Side-chain replacements in a minibinder against an aminomethyltransferase C-terminal domain-containing protein

The starting design is an 88-residue helical minibinder that lays its third and fourth helices across the strands and loops of its target, an aminomethyltransferase C-terminal domain-containing protein from Pseudomonadota. Every structure and outcome here comes from computational prediction, not from an experiment.

Target: MAAGRKQLVGLLTEDPKTVLAEGAQIVADPDQPLPMRMIGHVTSSYWSETLGRSIAMALVEGGHDRMGERLYVPMADGTLPVTVGTSVFYDPEGARLKVE

Starting design: SSEYLSKKQKKKLLKNLMKAFKKLIKEDGGDYDKEIDKAVKKIKSSDLDIAEAGEKEIMKIVKKQKGKHKEDIGILGIQIIAVAYALN

Here is the predicted structure of the unmutated complex.
């Protein structure tokens, strides 16, 4: 896919206790040759008491077309798998999605 | 998610979320009304660098809240960011 517009999405780390650093780079393929092509970065990251886990928001190329996709955050000691989801972490029943 | 709402519905939702956010912060002894308005205006910008700056300003406010409503304020902050980005 050609580079899409960066769109805000949620990220869930594979290990729910891992909190991503703000600004961490995101790649689609962790096995690509260096330098890896960044497709996005973490914009906000924090621990959610309500959800009992780490959550993050990120700007990702074509983000809304990647729901459920596994992406990777490269680190000095390996790569961190994350899953793309909604940035709407707290209203999943869509009280604001009801037709009015 | 928010992409199922009309633009008018998103604007109304954002207004109500911001009102609740400001109210709970005040109940916990804070006053960030002007900072919240400024940050949200940035998030709605088509310039993603400006939008990200606004997002960080909202999260900074959220992370400072240590009162009775800390968790609800965090929830509202995240919802505000998501809806405001959907309008940019």
């Amino acid at each position: 896919m050609a580079a899409g517009r960066k769109q805000l999405v949620g990220l869930l780390t594979e290990d729910p206790k891992t909190v991503l650093a703000e600004g961490a780079q995101i790649v689609a393929d962790p096995d690509q040759p260096l330098p890896m092509r960044m497709i996005g970065h973490v914009t906000s990251s924090y621990w959610s008491e309500t959800l009992g886990r780490s959550i993050a928001m990120a700007l990702v190329e074509g983000g809304h077309d990647r729901m459920g996709e596994r992406l990777y955050v490269p680190m000095a000691d390996g790569t961190l798998p994350v899953t793309v989801g909604t940035s709407v972490f707290y209203d999943p029943e869509g009280a604001r999605l009801k037709v009015e | 998610s928010s992409e199922y709402l009309s633009k008018k519905q998103k604007k109304k939702l954002l207004k109500n979320l911001m009102k609740a956010f400001k109210k709970l912060i005040k109940e916990d002894g804070g006053d960030y009304d002007k900072e919240i308005d400024k940050a949200v205006k940035k998030i709605k910008s088509s310039d993603l660098d400006i939008a990200e700056a606004g997002e960080k300003e909202i999260m900074k406010i959220v992370k400072k809240q240590k009162g009775k409503h800390k968790e609800d304020i965090g929830i509202l902050g995240i919802q505000i960011i998501a809806v405001a980005y959907a309008l940019n």

On binder helix 3, Glu52, Glu55 and Lys63 make polar contacts, while Leu48 and Met59 add packing. Helix 4 offers Glu71 and a mostly hydrophobic face of Ile75, Ile78, Ile81, Ala82 and Tyr85. Each round edits the best design so far, and replacements carry forward only when they improve on it.

1. The first replacement is leucine 48 to arginine, where the leucine rests against target Lys6 and Leu59. The modelled interaction gets much weaker, and the binder cannot be placed reliably. A positive charge beside Lys6 is probably a poor exchange for nonpolar packing.

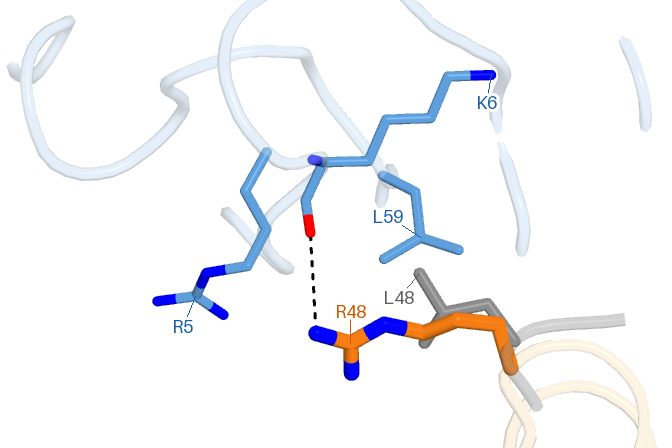
Leucine 48 to arginine, with the old side chain gray, the new one orange, and target Arg5, Lys6 and Leu59 blue. The close-ups each come from a single predicted structure, whose polar contacts are dashed; the text goes by what most predictions agree on, which may be fewer bonds.

2. This round combines leucine 5 to lysine with glutamate 52 to aspartate. Leu5, in a loop, has no steady target contact, while Glu52 hydrogen-bonds to target His41 and packs against it and Thr43. The pair weakens the modelled interaction sharply, leaving no dependable pose. Shortening the interface residue is the likelier cause, though this round cannot separate the two.

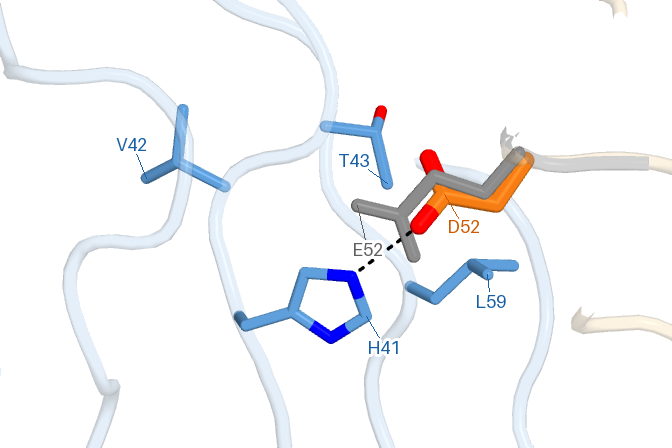
Glutamate 52 to aspartate, beside target His41 and Thr43.

3. Glutamate 55 to serine changes the helix 3 residue that hydrogen-bonds to target Thr43 and Ser44. The result is a far weaker modelled interaction with no settled placement. Serine can form hydrogen bonds, but is probably too short to reach those partners.

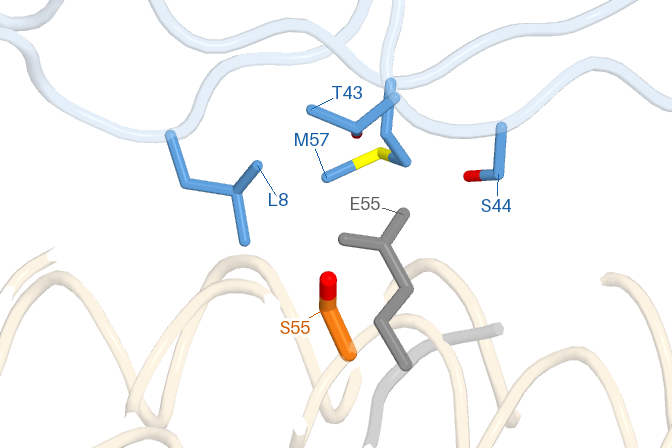
Glutamate 55 to serine, near target Thr43 and Ser44.

4. Glutamate 55 to histidine offers the same target pair, Thr43 and Ser44, a polar ring. The modelled interaction weakens. Histidine touches both and target Met57, but keeps only the hydrogen bond to Ser44, and binder Lys63 loses its bond to the target Ser45 backbone. The ring seems only a partial substitute for the carboxylate.

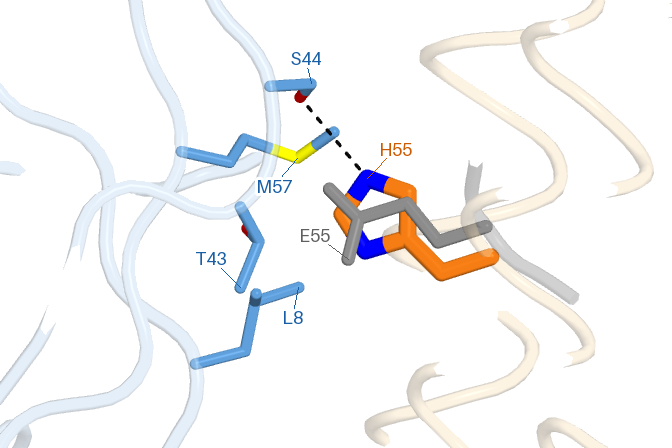
Glutamate 55 to histidine, with target Thr43, Ser44 and Met57.

5. Glutamate 52 to aspartate now comes alone, at the contact with target His41 and Thr43. The modelled interaction becomes much weaker, with no reliable pose, so this replacement is enough to account for round 2. Since the charge is unchanged, glutamate's extra methylene probably supplies necessary reach.

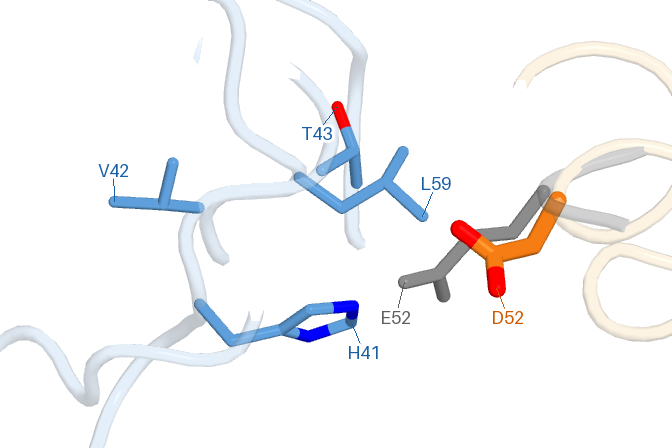
Glutamate 52 to aspartate, with target His41, Val42 and Thr43.

6. Next is glutamate 55 to arginine, again at the hydrogen bonds to target Thr43 and Ser44. This greatly weakens the modelled interaction, and no convincing arrangement emerges. Arginine is a bulky, positive hydrogen-bond donor at a site that appears to prefer an acceptor.

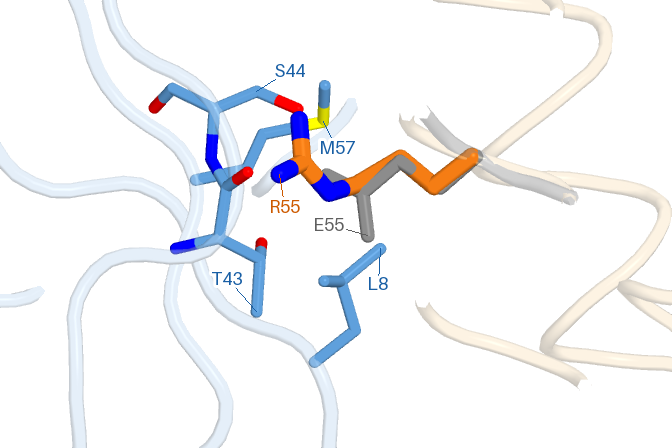
Glutamate 55 to arginine, overlaid on the earlier design's pose near target Thr43 and Ser44.

7. On helix 4, tyrosine 85 to methionine replaces a ring that lies against target Leu8. The modelled interaction is far weaker, and the binder's position becomes uncertain. Methionine is hydrophobic too, which suggests that the ring's breadth or rigidity matters.

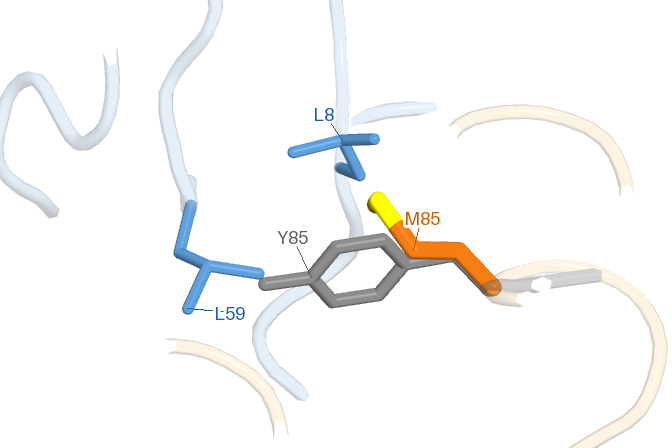
Tyrosine 85 to methionine, overlaid on the earlier design's pose beside target Leu8 and Leu59.

8. Alanine 82 to glutamine enlarges a helix 4 residue that touches target Ser87. The modelled interaction stays about the same, so alanine remains. Glutamine reaches target Phe89 and Tyr90, while binder Lys63 loses its bond to the target Ser45 backbone. The gains and losses may cancel.

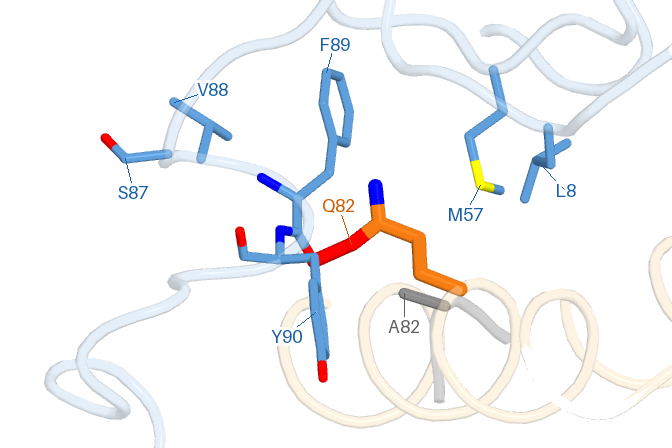
Alanine 82 to glutamine, near target Ser87, Phe89 and Tyr90.

9. Isoleucine 78 to alanine changes the helix 4 side chain lying among target Tyr46, Met57 and Tyr90. A weaker modelled interaction follows. Alanine retains only Tyr90, and binder Lys63 again loses its backbone partner. The methyl group probably leaves this hydrophobic patch underfilled.

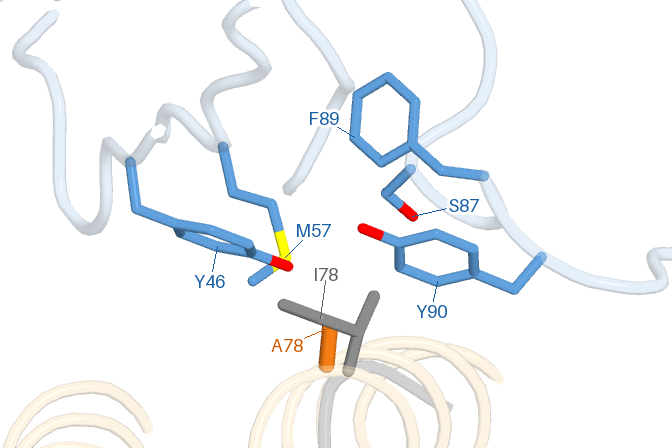
Isoleucine 78 to alanine, among target Tyr46, Met57 and Tyr90.

10. Glutamine 79 to asparagine shortens a helix 4 residue that only grazes target Tyr90 and Asp91. The modelled interaction gets stronger, making this the best design so far. Asparagine brushes target Val88, Phe89, Tyr90 and Pro92. A shorter amide may sit more comfortably against this loop, but such light contacts do not really explain the gain.

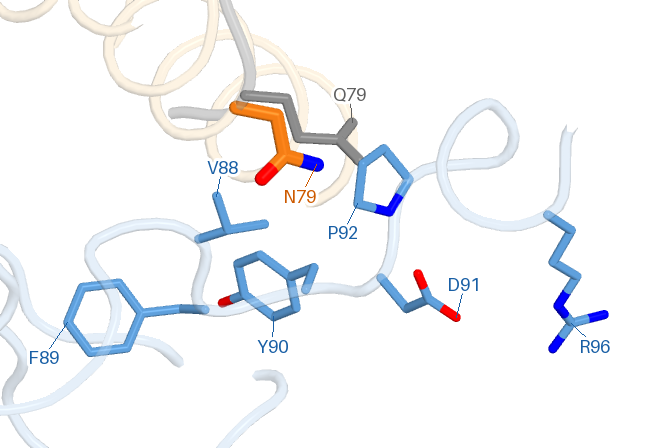
Glutamine 79 to asparagine, beside target Val88 through Pro92.

11. With Asn79 in place, serine 2 to leucine comes together with isoleucine 78 to phenylalanine. Ser2, in a loop, has no consistent partner, and Ile78 now packs only against target Tyr46. The modelled interaction strengthens, and both replacements carry forward. The pose shifts: Leu2 meets target Val88, Phe78 contacts target Tyr46, Ile55, Ala56, Met57 and Phe89, and binder Glu71 gains a hydrogen bond to the target Glu49 backbone. Fuller hydrophobic packing is a plausible reason, though neither replacement can be credited alone.

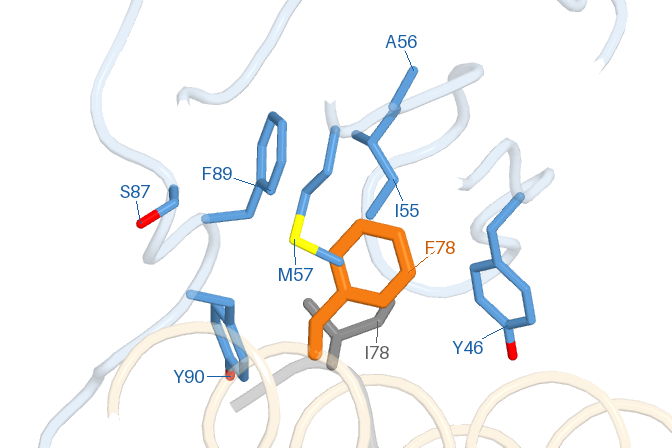
Isoleucine 78 to phenylalanine, among target Tyr46, Ile55, Met57 and Phe89.

12. This round pairs glutamate 55 to leucine with phenylalanine 78 to asparagine. Glu55 still bonds to target Thr43 and Ser44, and Phe78 occupies the patch around target Tyr46 and Met57. The modelled interaction gets much weaker, without a trustworthy pose. Leucine's side chain cannot hydrogen-bond, and asparagine is small and polar for a hydrophobic site, so either or both could be responsible.

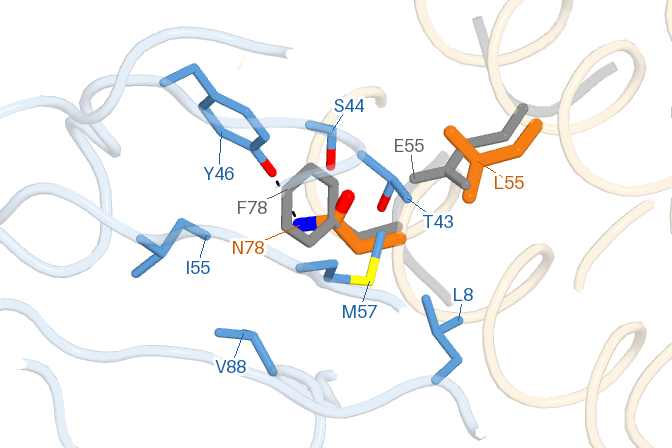
Glutamate 55 to leucine and phenylalanine 78 to asparagine, with target Thr43, Ser44, Tyr46 and Met57.

13. Glutamate 3 to serine accompanies tyrosine 85 to isoleucine. The loop residue Glu3 makes no lasting target contact, whereas Tyr85 leans on target Leu8. Together they leave the modelled interaction far weaker and the placement unresolved. Losing the ring is the likelier cause given round 7, but a contribution from position 3 cannot be excluded.

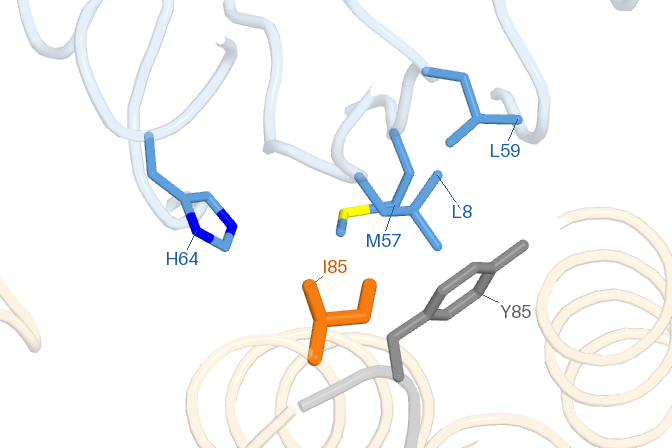
Tyrosine 85 to isoleucine, near target Leu8, Met57 and Leu59.

14. Leucine 48 to lysine alters a residue that, in the current pose, just brushes target Lys6. The modelled interaction weakens greatly. The new lysine makes only glancing contact with target Lys6 and Leu59. As with arginine, repulsion from Lys6 is a reasonable explanation.

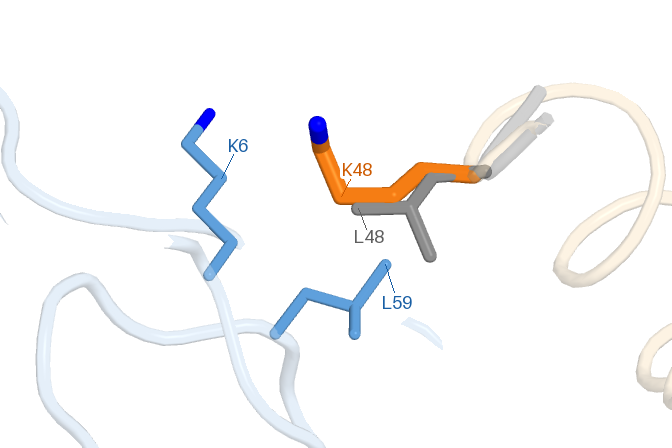
Leucine 48 to lysine, beside target Lys6 and Leu59.

15. Isoleucine 75 to valine takes one carbon from a helix 4 side chain resting on target Tyr90. The modelled interaction comes out stronger, and valine joins the best design so far. It still touches Tyr90, while binder Phe78 gains contact with that tyrosine and gives up target Ala56. The smaller residue may let the neighboring rings settle together.

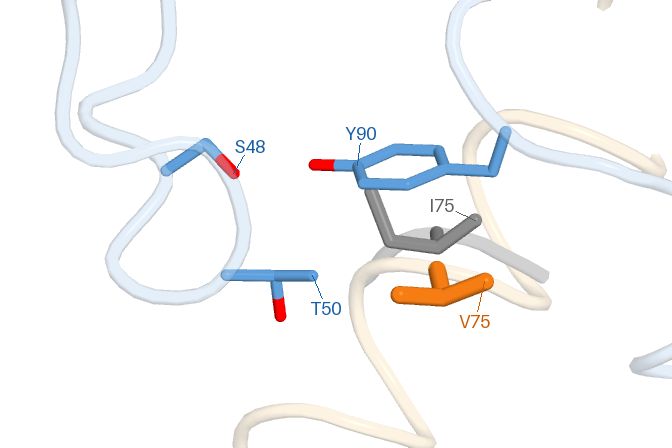
Isoleucine 75 to valine, with target Ser48, Thr50 and Tyr90.

16. On helix 1, lysine 23 to glutamate reverses the charge of a residue in faint contact with target Val99. The modelled interaction is much weaker. Glutamate has no steady target contact, but losing so light a touch hardly explains the drop. Repulsion from nearby target Glu100 is one possibility.

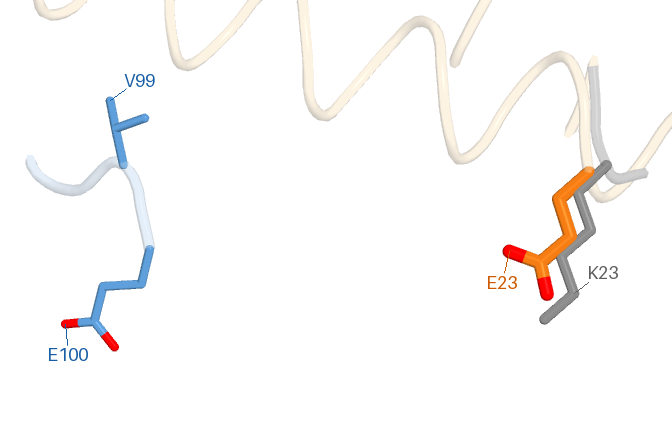
Lysine 23 to glutamate, near target Val99 and Glu100.

17. Leucine 48 to tyrosine changes a side chain that again sits against target Lys6 and Leu59. The modelled interaction gets weaker. Tyrosine keeps the same partners, so the contacts offer no clear reason. Its ring may fit less well than leucine, while avoiding the positive charge of arginine and lysine.

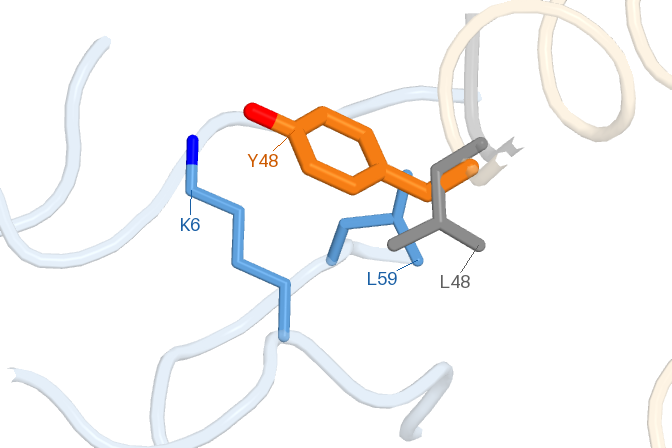
Leucine 48 to tyrosine, beside target Lys6 and Leu59.

18. Glutamate 55 to lysine puts an amine where the carboxylate bonds to target Thr43 and Ser44. A much weaker modelled interaction results, with no well-defined pose. Like arginine, charged lysine cannot accept hydrogen bonds through its side chain, which probably accounts for the loss.

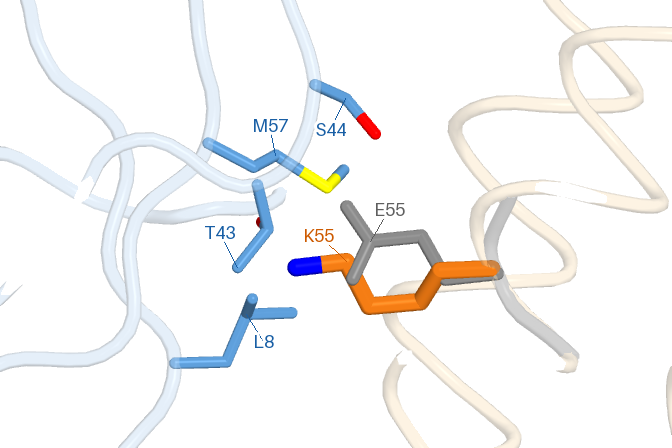
Glutamate 55 to lysine, overlaid on the earlier design's pose near target Thr43 and Ser44.

19. Asparagine 16 to tyrosine enlarges a helix 1 residue that lies against target Arg96. The modelled interaction is essentially unchanged, and asparagine stays. Tyrosine touches target Val99 instead, apparently trading one contact for another of similar value.

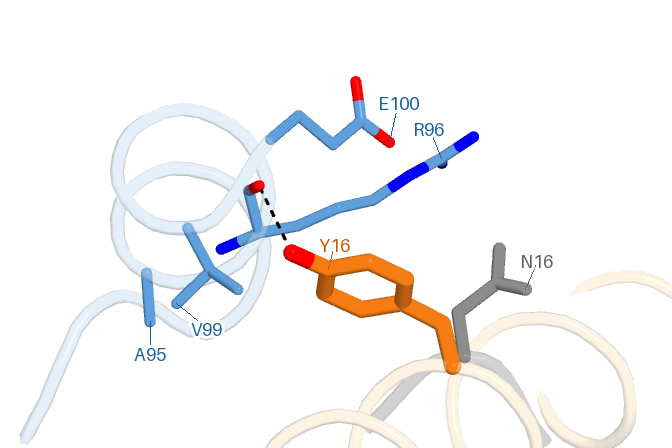
Asparagine 16 to tyrosine, with target Arg96 and Val99.

The best design overall is the one from round 15, whose modelled interaction is far stronger than that of the start. It carries serine 2 to leucine, isoleucine 75 to valine, isoleucine 78 to phenylalanine and glutamine 79 to asparagine.

Final design: SLEYLSKKQKKKLLKNLMKAFKKLIKEDGGDYDKEIDKAVKKIKSSDLDIAEAGEKEIMKIVKKQKGKHKEDIGVLGFNIIAVAYALN

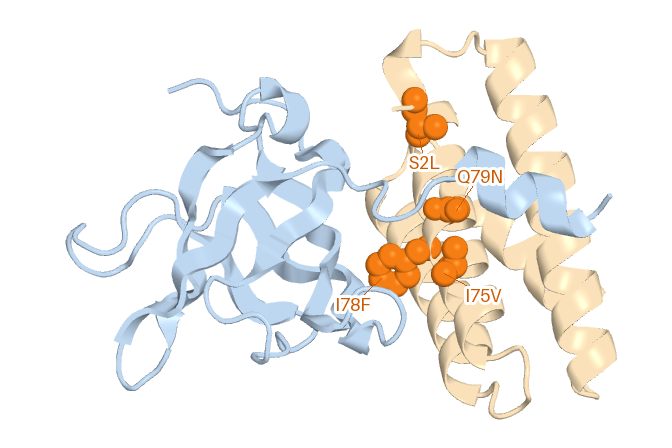
The final complex, with the target pale blue, the binder pale orange, and side chains that differ from the start as orange spheres.

Its confidently predicted interface also takes in the target's C-terminal helix. Binder Leu13 and Asn79 meet target Pro92, while binder Leu76, Asn16 and Ala20 rest on target Ala95, Arg96 and Val99, respectively. Binder Asp72 forms a salt bridge with target Lys98.

On binder helix 3, the predictions favor glutamates at 52 and 55, long enough to hydrogen-bond to target His41, Thr43 and Ser44, and leucine at 48 beside target Lys6 and Leu59. On helix 4, they favor tyrosine at 85 over target Leu8 and a large hydrophobic residue at 78 against target Tyr46 and Met57, with compact valine at 75 and asparagine at 79 nearby. The evidence for phenylalanine over isoleucine at 78 comes only in combination with Leu2. Positions 16 and 82 each tolerate the larger residue tried. The predictions argue against positive charge at 48 or 55, shorter side chains at 52 or 55, a small residue at 78, loss of the ring at 85, and glutamate at 23.